The target is the toxin YoeB from Candidatus Roizmanbacteria, a member of a family of RNA-cleaving toxins from bacterial toxin–antitoxin systems. The site poses a mixed chemical problem. It is crowded with positive charge (target Arg14, Arg16, Lys17, Lys21, Lys22, Arg24 and Lys35), yet greasy and aromatic side chains lie among those charges (target Ile13, Val20, Phe27, Tyr30, Val34 and Ile38). Along one edge, a strand offers target Val5, Ile6, Asp7 and Tyr8. A binder has to answer the charge without giving up hydrophobic contact.

Target sequence: MSKIVIDYSPKFIRERKKFVKKNRERFETYGKTVKLFIQNPYHPGLNLEKLEKSLYWSIRLNESDRIFFIWTSSISVLFVDIGEHDKYKKY

The first parent sequence is a 75-residue minibinder. Its N-terminal loop runs along target Lys17 to Phe27, helix 1 reaches target Tyr8, Ile13 and Arg14, and helix 3 lies across target Arg16, Phe27 and Tyr30 down to Lys35.

Starting binder: NVFDYDVNSDKDEEDTEEELEKVMKKSRKILEEYLETGDAKKAKKKLEKLMKKAKKEGKLGQWLIAQEFYFYIIQ

A model of the two together, with the target as the first chain:
Amino acid sequence: MSKIVIDYSPKFIRERKKFVKKNRERFETYGKTVKLFIQNPYHPGLNLEKLEKSLYWSIRLNESDRIFFIWTSSISVLFVDIGEHDKYKKY
Amino acid sequence: NVFDYDVNSDKDEEDTEEELEKVMKKSRKILEEYLETGDAKKAKKKLEKLMKKAKKEGKLGQWLIAQEFYFYIIQ
């Protein structure tokens, strides 16, 4: 199984820093989630979801927070946003 | 410990867009070289250097970029 190559949008880079800054729990959860995603994006704990009528996908960081992304090939993605699940309204 | 970052630190310098783009480009190139050559040791060393610099300067955004490329390589 090929490891997933991840690229990052400028928005994601800013939102990720904001998401983990001053929050050790989020920092550790983020790292664990990305490690799992690289190895198996279909792992049940990630709750991989394609958003309705959209090219965007999401994975679950915890009950309230998500990472939003698009597939750029069968083994690569672009992370575009991170934060609370209600952000899905933008994607 | 270069592989950890105190996200609660008061030393938190602003990452400029130019700095983030530069670290992103460097990290992508390091990953591309690793994928072409298979030389994990060389790639890890280069990314560790970027992480150490970012940590010393309190640049969490830059550290996160380099760390995630490093994380891919060590998996």
């Amino acid at each position: 199984m090929s490891k997933i190559v991840i690229d990052y949008s400028p928005k994601f880079i800013r939102e990720r820093k904001k998401f983990v800054k001053k929050n050790r729990e989020r920092f550790e959860t983020y790292g664990k989630t990305v490690k799992l995603f690289i190895q198996n994006p279909y792992h049940p704990g990630l709750n991989l979801e394609k958003l309705e009528k959209s090219l965007y996908w999401s994975i679950r960081l915890n009950e309230s927070d998500r990472i939003f992304f698009i597939w750029t090939s069968s083994i690569s993605v672009l992370f575009v946003d991170i934060g609370e699940h209600d952000k899905y309204k933008k994607y | 410990n270069v592989f950890d970052y105190d996200v609660n630190s008061d030393k938190d310098e602003e990452d400029t867009e130019e700095e983030l783009e530069k670290v992103m480009k460097k990290s992508r190139k390091i990953l591309e070289e690793y994928l072409e050559t298979g030389d994990a040791k060389k790639a890890k060393k280069k990314l560790e250097k970027l992480m150490k610099k970012a940590k010393k300067e309190g640049k969490l955004g830059q550290w996160l970029i380099a760390q995630e490329f490093y994380f891919y390589i060590i998996q």

No binding experiment stands behind these notes: structures and effects alike are computed by a structure prediction model.

### Candidate 1: Asn8→Phe / Phe71→Tyr / Ile73→Glu

The Asn8→Phe / Phe71→Tyr / Ile73→Glu variant is predicted to bind the target much worse, so the parent sequence stays. In the parent, the backbone of loop residue Asn8 hydrogen-bonds to target Lys22, and Phe71 on helix 3 packs against target Lys35. Phe8 and Tyr71 hold neither contact, while Glu73 only grazes target Ile6 and Tyr8. Nearby, binder Val7 loses its backbone pairing with target Lys22. The likely cause is a disturbed loop, though the three substitutions cannot be separated.

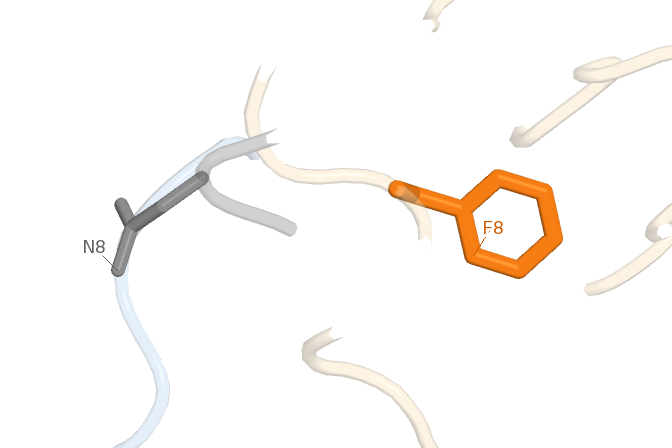
Close-up of Asn8→Phe, with the old side chain in gray and the new one in orange; no target residue (blue) is close enough to be drawn. Here and below, any dashes link polar atoms that lie close in one sampled model; a bond that most other predictions lack is treated as absent in the text.

### Candidate 2: Val7→Asp / Leu64→Trp

The Val7→Asp / Leu64→Trp variant should, by prediction, bind the target far less tightly than the parent sequence, which is kept. Val7 sits in the loop, paired backbone to backbone with target Lys22 and packed on target Arg24 and Phe27. Asp7 gains a salt bridge to target Arg24 but loses that pairing, and binder Asn8 and Ser9 also lose their backbone bonds to target Lys22. On helix 3, Trp64 spreads over target Arg16, Val20, Phe27 and Tyr30. The new contacts apparently do not repay the lost loop bonds.

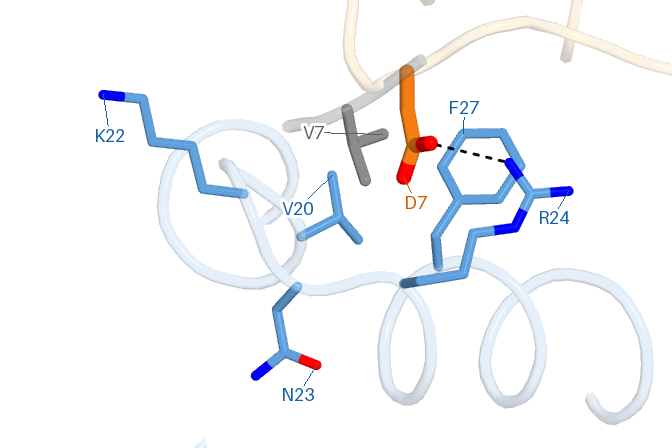
Close-up of Val7→Asp, with target Val20, Lys22, Asn23, Arg24 and Phe27.

### Candidate 3: Tyr72→Ala / Gln75→Asp

Our model estimates that Tyr72→Ala / Gln75→Asp diminishes binding, and the parent sequence stands. Near the end of helix 3, Tyr72 packs on target Lys3, Val5 and Ile38; Ala72 only grazes this area. Gln75 hydrogen-bonds to the backbone of target Lys35 and packs on target Gln39, whereas Asp75 makes no lasting contact. A plausible reason is size: alanine is too small to replace tyrosine's packing. The share owed to Asp75 is unknown.

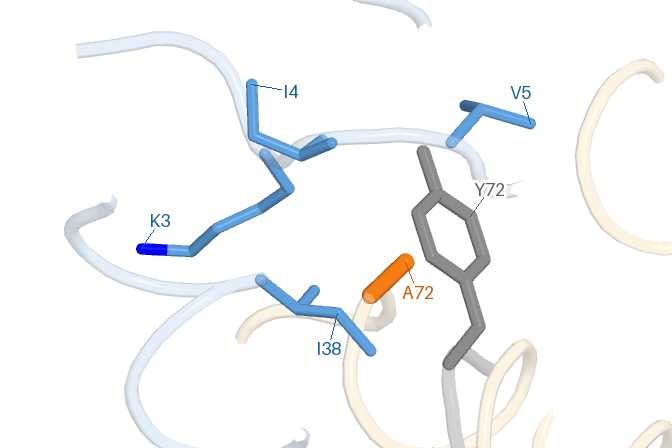
Close-up of Tyr72→Ala, with target Lys3, Ile4, Val5 and Ile38.

### Candidate 4: Arg28→Trp

Arg28→Trp in the binder is expected to raise affinity for the target, and it is carried forward into a new parent sequence. Arg28, on helix 1, forms a salt bridge with target Asp7. Trp28 gives up that charge pairing but hydrogen-bonds to the same aspartate and packs on target Val5 and Asp7. The larger aromatic surface probably compensates for the lost charge.

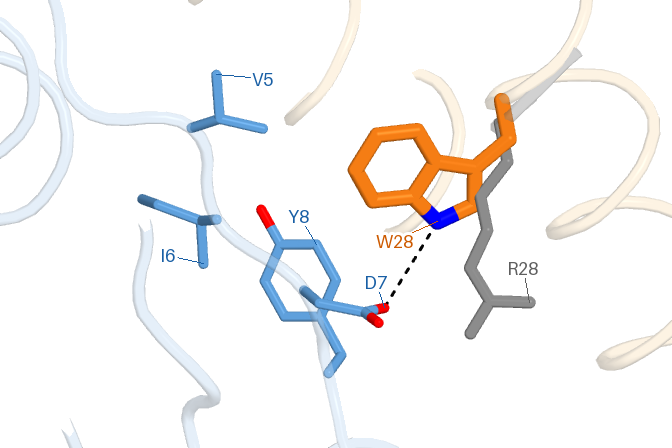
Close-up of Arg28→Trp, with target Val5, Ile6, Asp7 and Tyr8.

### Candidate 5: Tyr34→His

All told, the Tyr34→His variant is predicted to bind the target about as strongly as its parent, and the substitution is not kept. Tyr34, on helix 1, only brushes target Lys3, and His34 has no steady contact at all. With so little at stake here, a small effect is unsurprising.

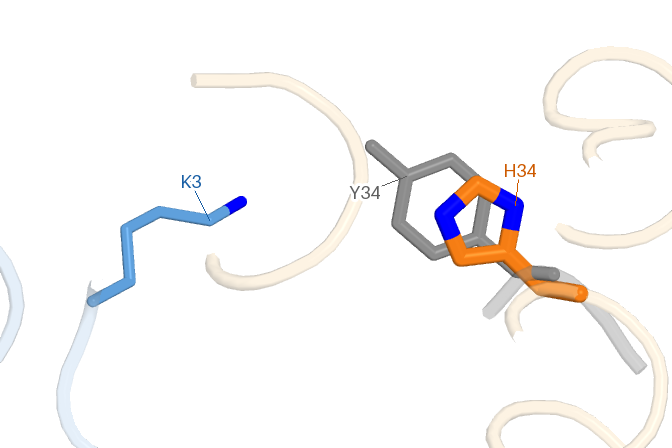
Close-up of Tyr34→His, with target Lys3.

### Candidate 6: Glu13→Asp / Leu64→Met / Glu68→Met

Glu13→Asp / Leu64→Met / Glu68→Met seems to diminish predicted affinity severely, and the parent sequence remains. The model finds no placement it trusts, so only the old contacts can be read. Glu13 hydrogen-bonds through its backbone to target Lys17, Leu64 packs on target Arg16, and Glu68 bridges to target Arg16 while also bonding to target Tyr8 and Tyr30. Uncharged Met68 cannot form that salt bridge, which may contribute, but three changes arrive together.

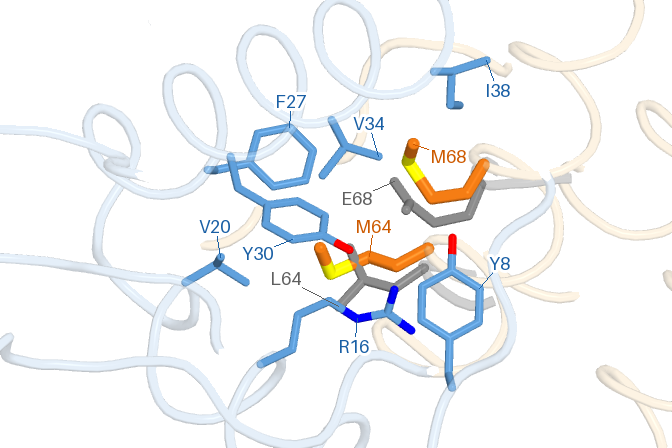
Close-up of Glu68→Met and Leu64→Met, with target Tyr8, Arg16, Val20, Phe27, Tyr30, Val34 and Ile38.

### Candidate 7: Leu20→Trp

The Leu20→Trp variant is predicted to bind the target much worse, and the parent sequence is retained. Leu20, on helix 1, packs against target Ile13, one greasy side chain on another. For Trp20 the model offers no dependable pose and hence no contacts to compare. Tryptophan is also hydrophobic, so its greater bulk is the likelier difficulty.

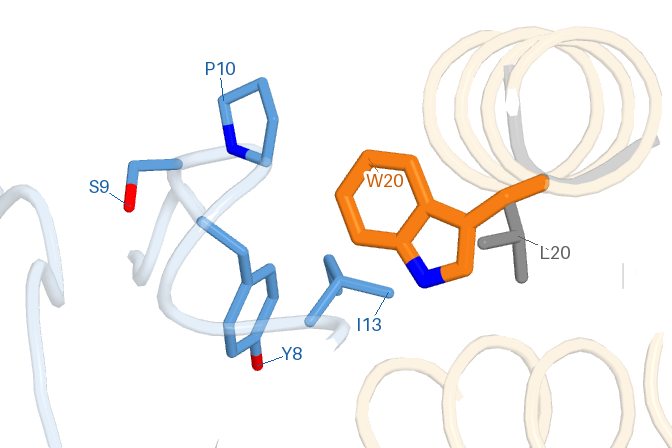
Close-up of Leu20→Trp, the variant laid onto the earlier design's pose, with target Tyr8, Ser9, Pro10 and Ile13.

### Candidate 8: Asp15→Glu / Gln67→Arg

The Asp15→Glu / Gln67→Arg variant should, by prediction, bind the target more tightly than the running best; both substitutions enter the parent sequence. Asp15, in the loop, forms a salt bridge with target Lys17, and Glu15 keeps it. On helix 3, Gln67 has no steady contact, while Arg67 lightly touches target Phe27, Tyr30 and Gly31. These modest differences do not really explain the gain, nor show which substitution supplies it.

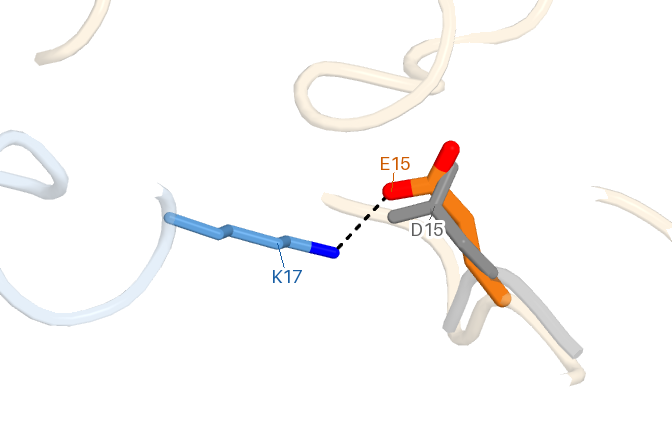
Close-up of Asp15→Glu, with target Lys17.

### Candidate 9: Leu60→Tyr

Our model estimates that Leu60→Tyr greatly diminishes binding, leaving the parent sequence unchanged. Leu60, on helix 3, packs along target Lys17 and Lys21. In the variant the whole binder settles differently: Tyr60 packs on target Lys3 and Val5 and hydrogen-bonds to the backbone of target Ile6. Tyrosine's extra size and polarity may be poorly suited to the original spot, although the shifted pose blurs any local comparison.

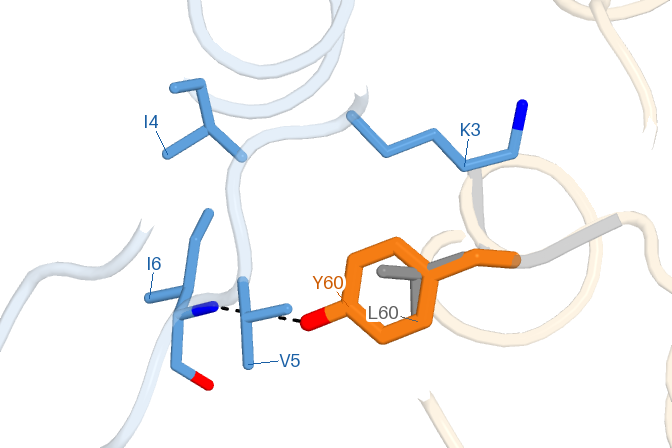
Close-up of Leu60→Tyr, the old binder laid onto the new pose, with target Lys3, Ile4, Val5 and Ile6.

### Candidate 10: Ser9→Glu / Asp12→Trp / Gly61→Asp

Ser9→Glu / Asp12→Trp / Gly61→Asp in the binder is expected to lower affinity for the target sharply, and none of the three is kept. Asp12, in the loop, holds salt bridges to target Lys17 and Lys21. Ser9 lies near target Lys22, and Gly61, on helix 3, near target Arg16 and Lys17. No reliable pose emerges for the variant. Trp12 has no charge to offer the two lysines, a probable but unisolated part of the loss.

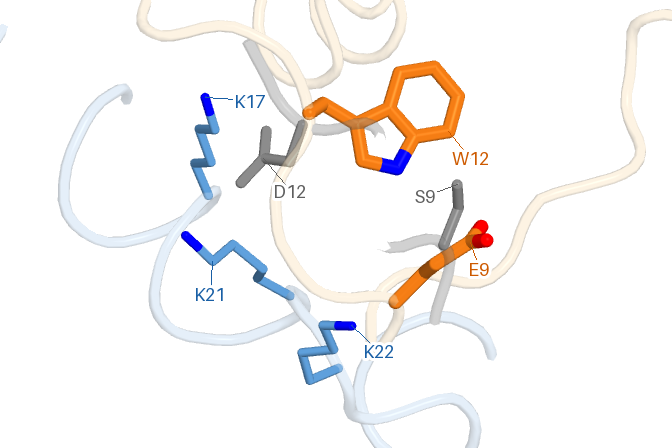
Close-up of Asp12→Trp and Ser9→Glu, the variant laid onto the earlier design's pose, with target Lys17, Lys21 and Lys22.

### Candidate 11: Asp12→Thr / Glu13→Lys / Tyr72→Met

All told, the Asp12→Thr / Glu13→Lys / Tyr72→Met variant is predicted to bind the target far more weakly, and the parent sequence holds. Asp12 bridges to target Lys17 and Lys21, the backbone of Glu13 bonds to target Lys17, and Tyr72 packs on target Lys3, Ile4 and Val5. The new side chains have no trustworthy placement. Swapping two acids for a neutral residue and a lysine probably sets the loop against the target's positive charge; Met72's part stays unresolved.

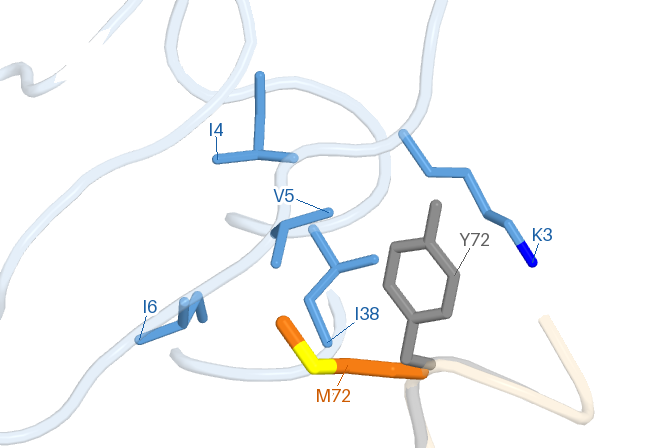
Close-up of Tyr72→Met, the variant laid onto the earlier design's pose, with target Lys3, Ile4, Val5, Ile6 and Ile38.

### Candidate 12: Val7→Met / Tyr72→Phe

Val7→Met / Tyr72→Phe seems to diminish predicted affinity by a wide margin, so the parent sequence is kept. Val7 has its backbone pairing with target Lys22 and its packing on target Arg24 and Phe27; Tyr72 has a backbone bond to target Lys3 and packing around it. Again no pose can be trusted. Both replacements are hydrophobic and fairly conservative, and the contacts do not explain so large a drop.

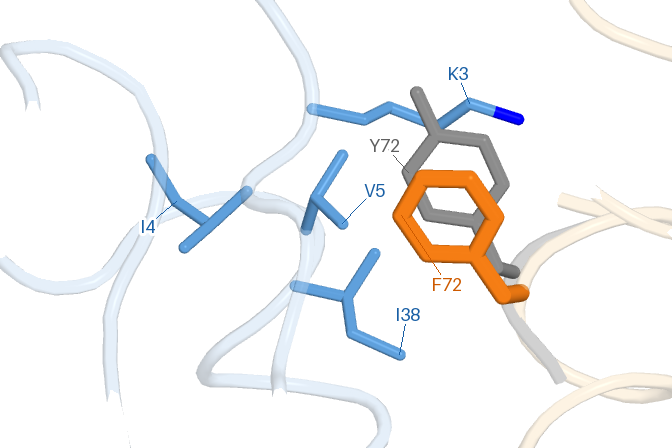
Close-up of Tyr72→Phe, the variant laid onto the earlier design's pose, with target Lys3, Ile4, Val5 and Ile38.

### Candidate 13: Asp6→Asn

The Asp6→Asn variant is predicted to bind the target much worse, and the parent sequence stays in place. Asp6, in the loop, just touches target Arg24, and Asn6 loses even that. Elsewhere, binder Gln75 gains a hydrogen bond to target Gln39. Removing a negative charge beside an arginine is a sensible suspect, but the contacts are too slight to account for the size of the effect.

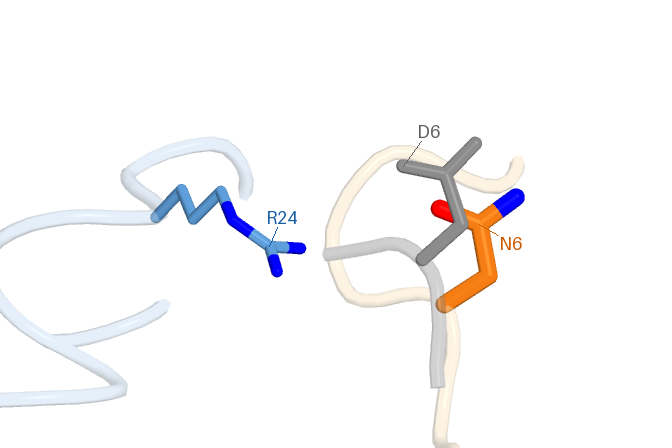
Close-up of Asp6→Asn, with target Arg24.

### Candidate 14: Trp28→Arg / Gly61→Ser / Glu68→Asp

The Trp28→Arg / Gly61→Ser / Glu68→Asp variant should, by prediction, bind the target more tightly than the running best, and all three substitutions are carried forward. Arg28 restores the salt bridge to target Asp7 in place of tryptophan's packing. Ser61 stays near target Arg16 and Lys17 and also brushes Ile13. Asp68 gives up packing on target Tyr8, keeps its contacts with target Tyr30, and gains a salt bridge to target Arg16. That added charge pairing may help, but the gain belongs to the set.

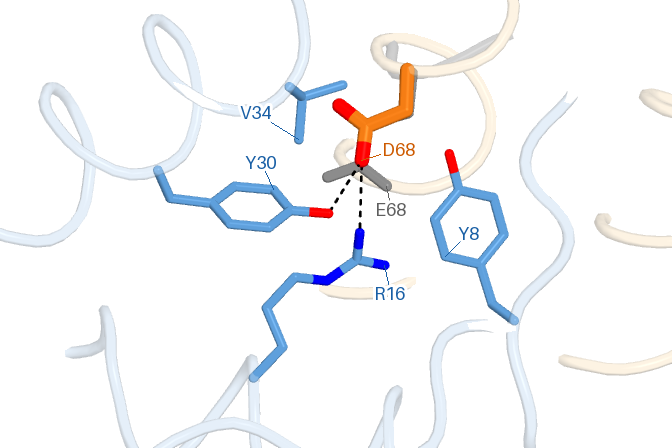
Close-up of Glu68→Asp, with target Tyr8, Arg16, Tyr30 and Val34.

### Candidate 15: Val7→Trp

Our model estimates that Val7→Trp diminishes binding, and the parent sequence is unchanged. Trp7 keeps the backbone pairing with target Lys22 and the packing on target Arg24 and Phe27, and it adds target Lys22 and Asn23. However, neighboring Asn8 loses its backbone bond to target Lys22. The bulky ring probably costs the loop more than its additional contact returns.

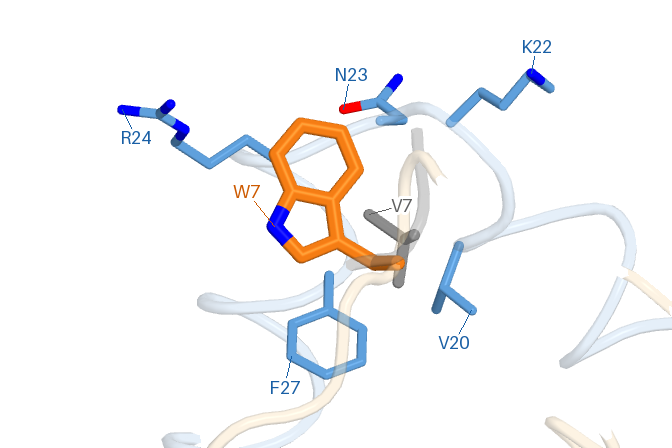
Close-up of Val7→Trp, with target Val20, Lys22, Asn23, Arg24 and Phe27.

### Candidate 16: Asn8→Tyr

Asn8→Tyr in the binder is expected to leave affinity for the target roughly intact, and the substitution is not adopted. Asn8 gives a backbone bond to target Lys22. Tyr8 of the binder trades it for packing on target Lys22 and Arg24 and a side-chain bond to the backbone of target Arg24, while Val7 loses its packing on Arg24. Gains and losses appear to cancel.

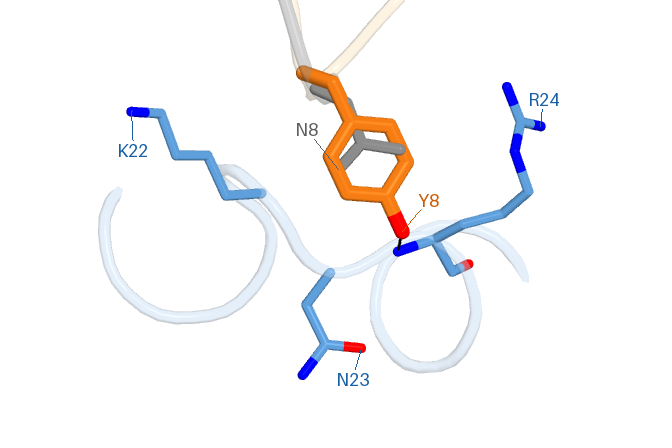
Close-up of Asn8→Tyr, with target Lys22, Asn23 and Arg24.

### Candidate 17: Val7→Glu / Asn8→Trp / Asp12→Glu

All told, the Val7→Glu / Asn8→Trp / Asp12→Glu variant is predicted to bind the target more weakly, and the parent sequence remains. Glu12 preserves the salt bridges to target Lys17 and Lys21. Glu7, by contrast, loses every steady contact, and Trp8 only skims target Phe27. Binder Asp6 picks up a salt bridge to target Arg24 as Asp10 drops its own to target Lys22. The loss plausibly reflects the missing hydrophobic and backbone contacts at 7 and 8.

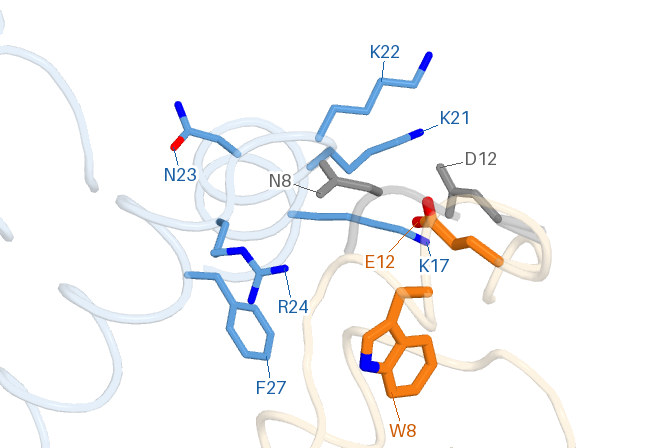
Close-up of Asp12→Glu and Asn8→Trp, with target Lys17, Lys21, Lys22, Asn23, Arg24 and Phe27.

### Candidate 18: Arg28→Lys

Arg28→Lys seems to leave predicted affinity about intact, and arginine stays in the parent sequence. Lys28 forms the same salt bridge to target Asp7 from helix 1. Either positive side chain evidently satisfies this acid.

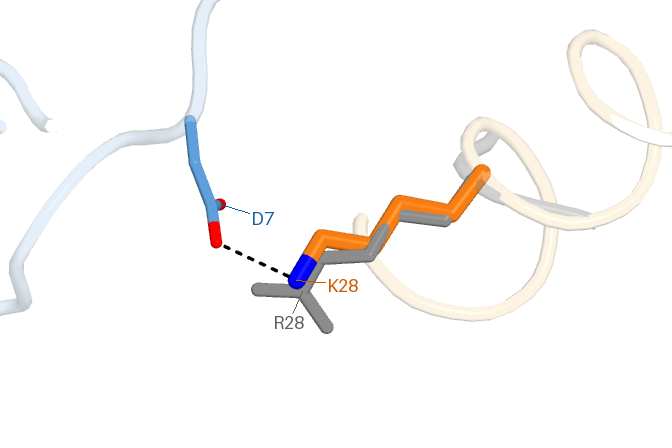
Close-up of Arg28→Lys, with target Asp7.

### Candidate 19: Tyr34→Asn / Asp68→Asn

The Tyr34→Asn / Asp68→Asn variant is predicted to bind the target much worse, and neither substitution is kept. Asn34 loses a faint touch on target Lys3. Asn68 exchanges the salt bridge to target Arg16 and the contacts with target Tyr30 for a hydrogen bond and packing at target Tyr8. The lost negative charge is the likelier culprit, though the pair is not separated.

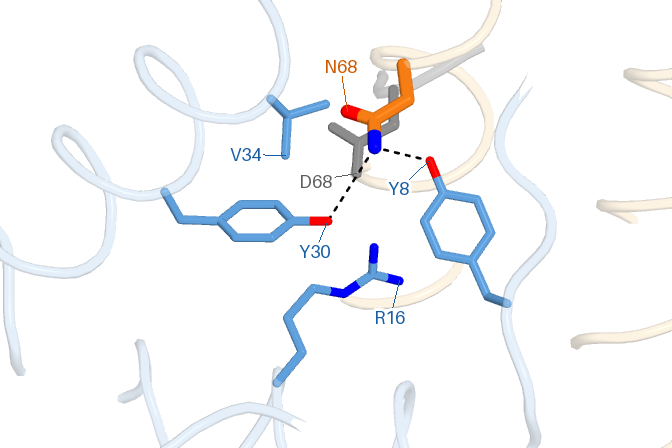
Close-up of Asp68→Asn, with target Tyr8, Arg16, Tyr30 and Val34.

### The final parent sequence

The best design is the parent that emerges from candidate 14. It differs from the start by Asp15→Glu, Gly61→Ser, Gln67→Arg and Glu68→Asp, with Arg28 back in place, and is predicted to bind far better than the start.

Final binder: NVFDYDVNSDKDEEETEEELEKVMKKSRKILEEYLETGDAKKAKKKLEKLMKKAKKEGKLSQWLIARDFYFYIIQ

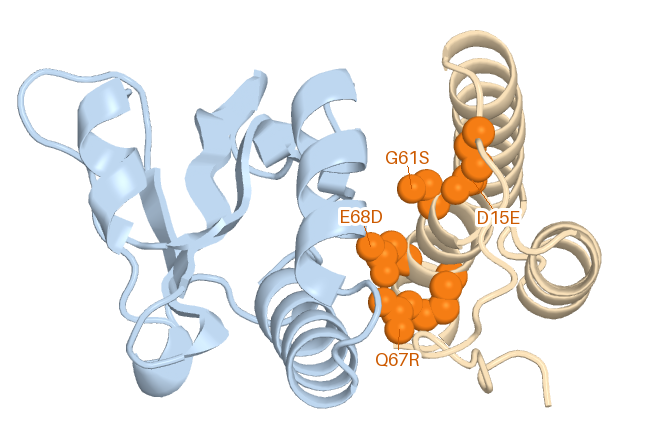
The whole final complex, target pale blue and binder pale orange, with the side chains that differ from the start as orange spheres.

### What this target wants from a binder

The predictions favor an acidic loop facing the target's lysines and arginines. Acids at 12 and 15 meet target Lys17, with position 12 also reaching Lys21. Either acid keeps these bridges, and the neutral replacements at 12 appear only in losing combinations. Asp6 is worth keeping, since its loss alone is costly for reasons the contacts leave unclear.

Position 7 favors a small hydrophobic residue beside target Arg24 and Phe27, with its backbone paired to target Lys22. Tryptophan alone is worse there, and the acids and methionine fail in combinations. Position 8 tolerates tyrosine, but phenylalanine and tryptophan come only in losing groups.

On the helices, leucine suits positions 20 and 60, where a single larger aromatic is heavily penalized. Leu64 also looks best left alone, though its changes are never isolated. Position 28 accepts arginine, lysine or tryptophan, each of which engages target Asp7. Position 68 wants an acid for target Arg16 and Tyr30; methionine and asparagine both accompany large losses. Tyr72 is best kept, as alanine, methionine and phenylalanine all occur in weaker variants, but always with a partner. Position 34 matters little if changed to histidine.

The things to avoid are stripping negative charge from the loop or position 68, forcing bulk into the leucine positions, and trading the loop's backbone bonds for one new side-chain contact.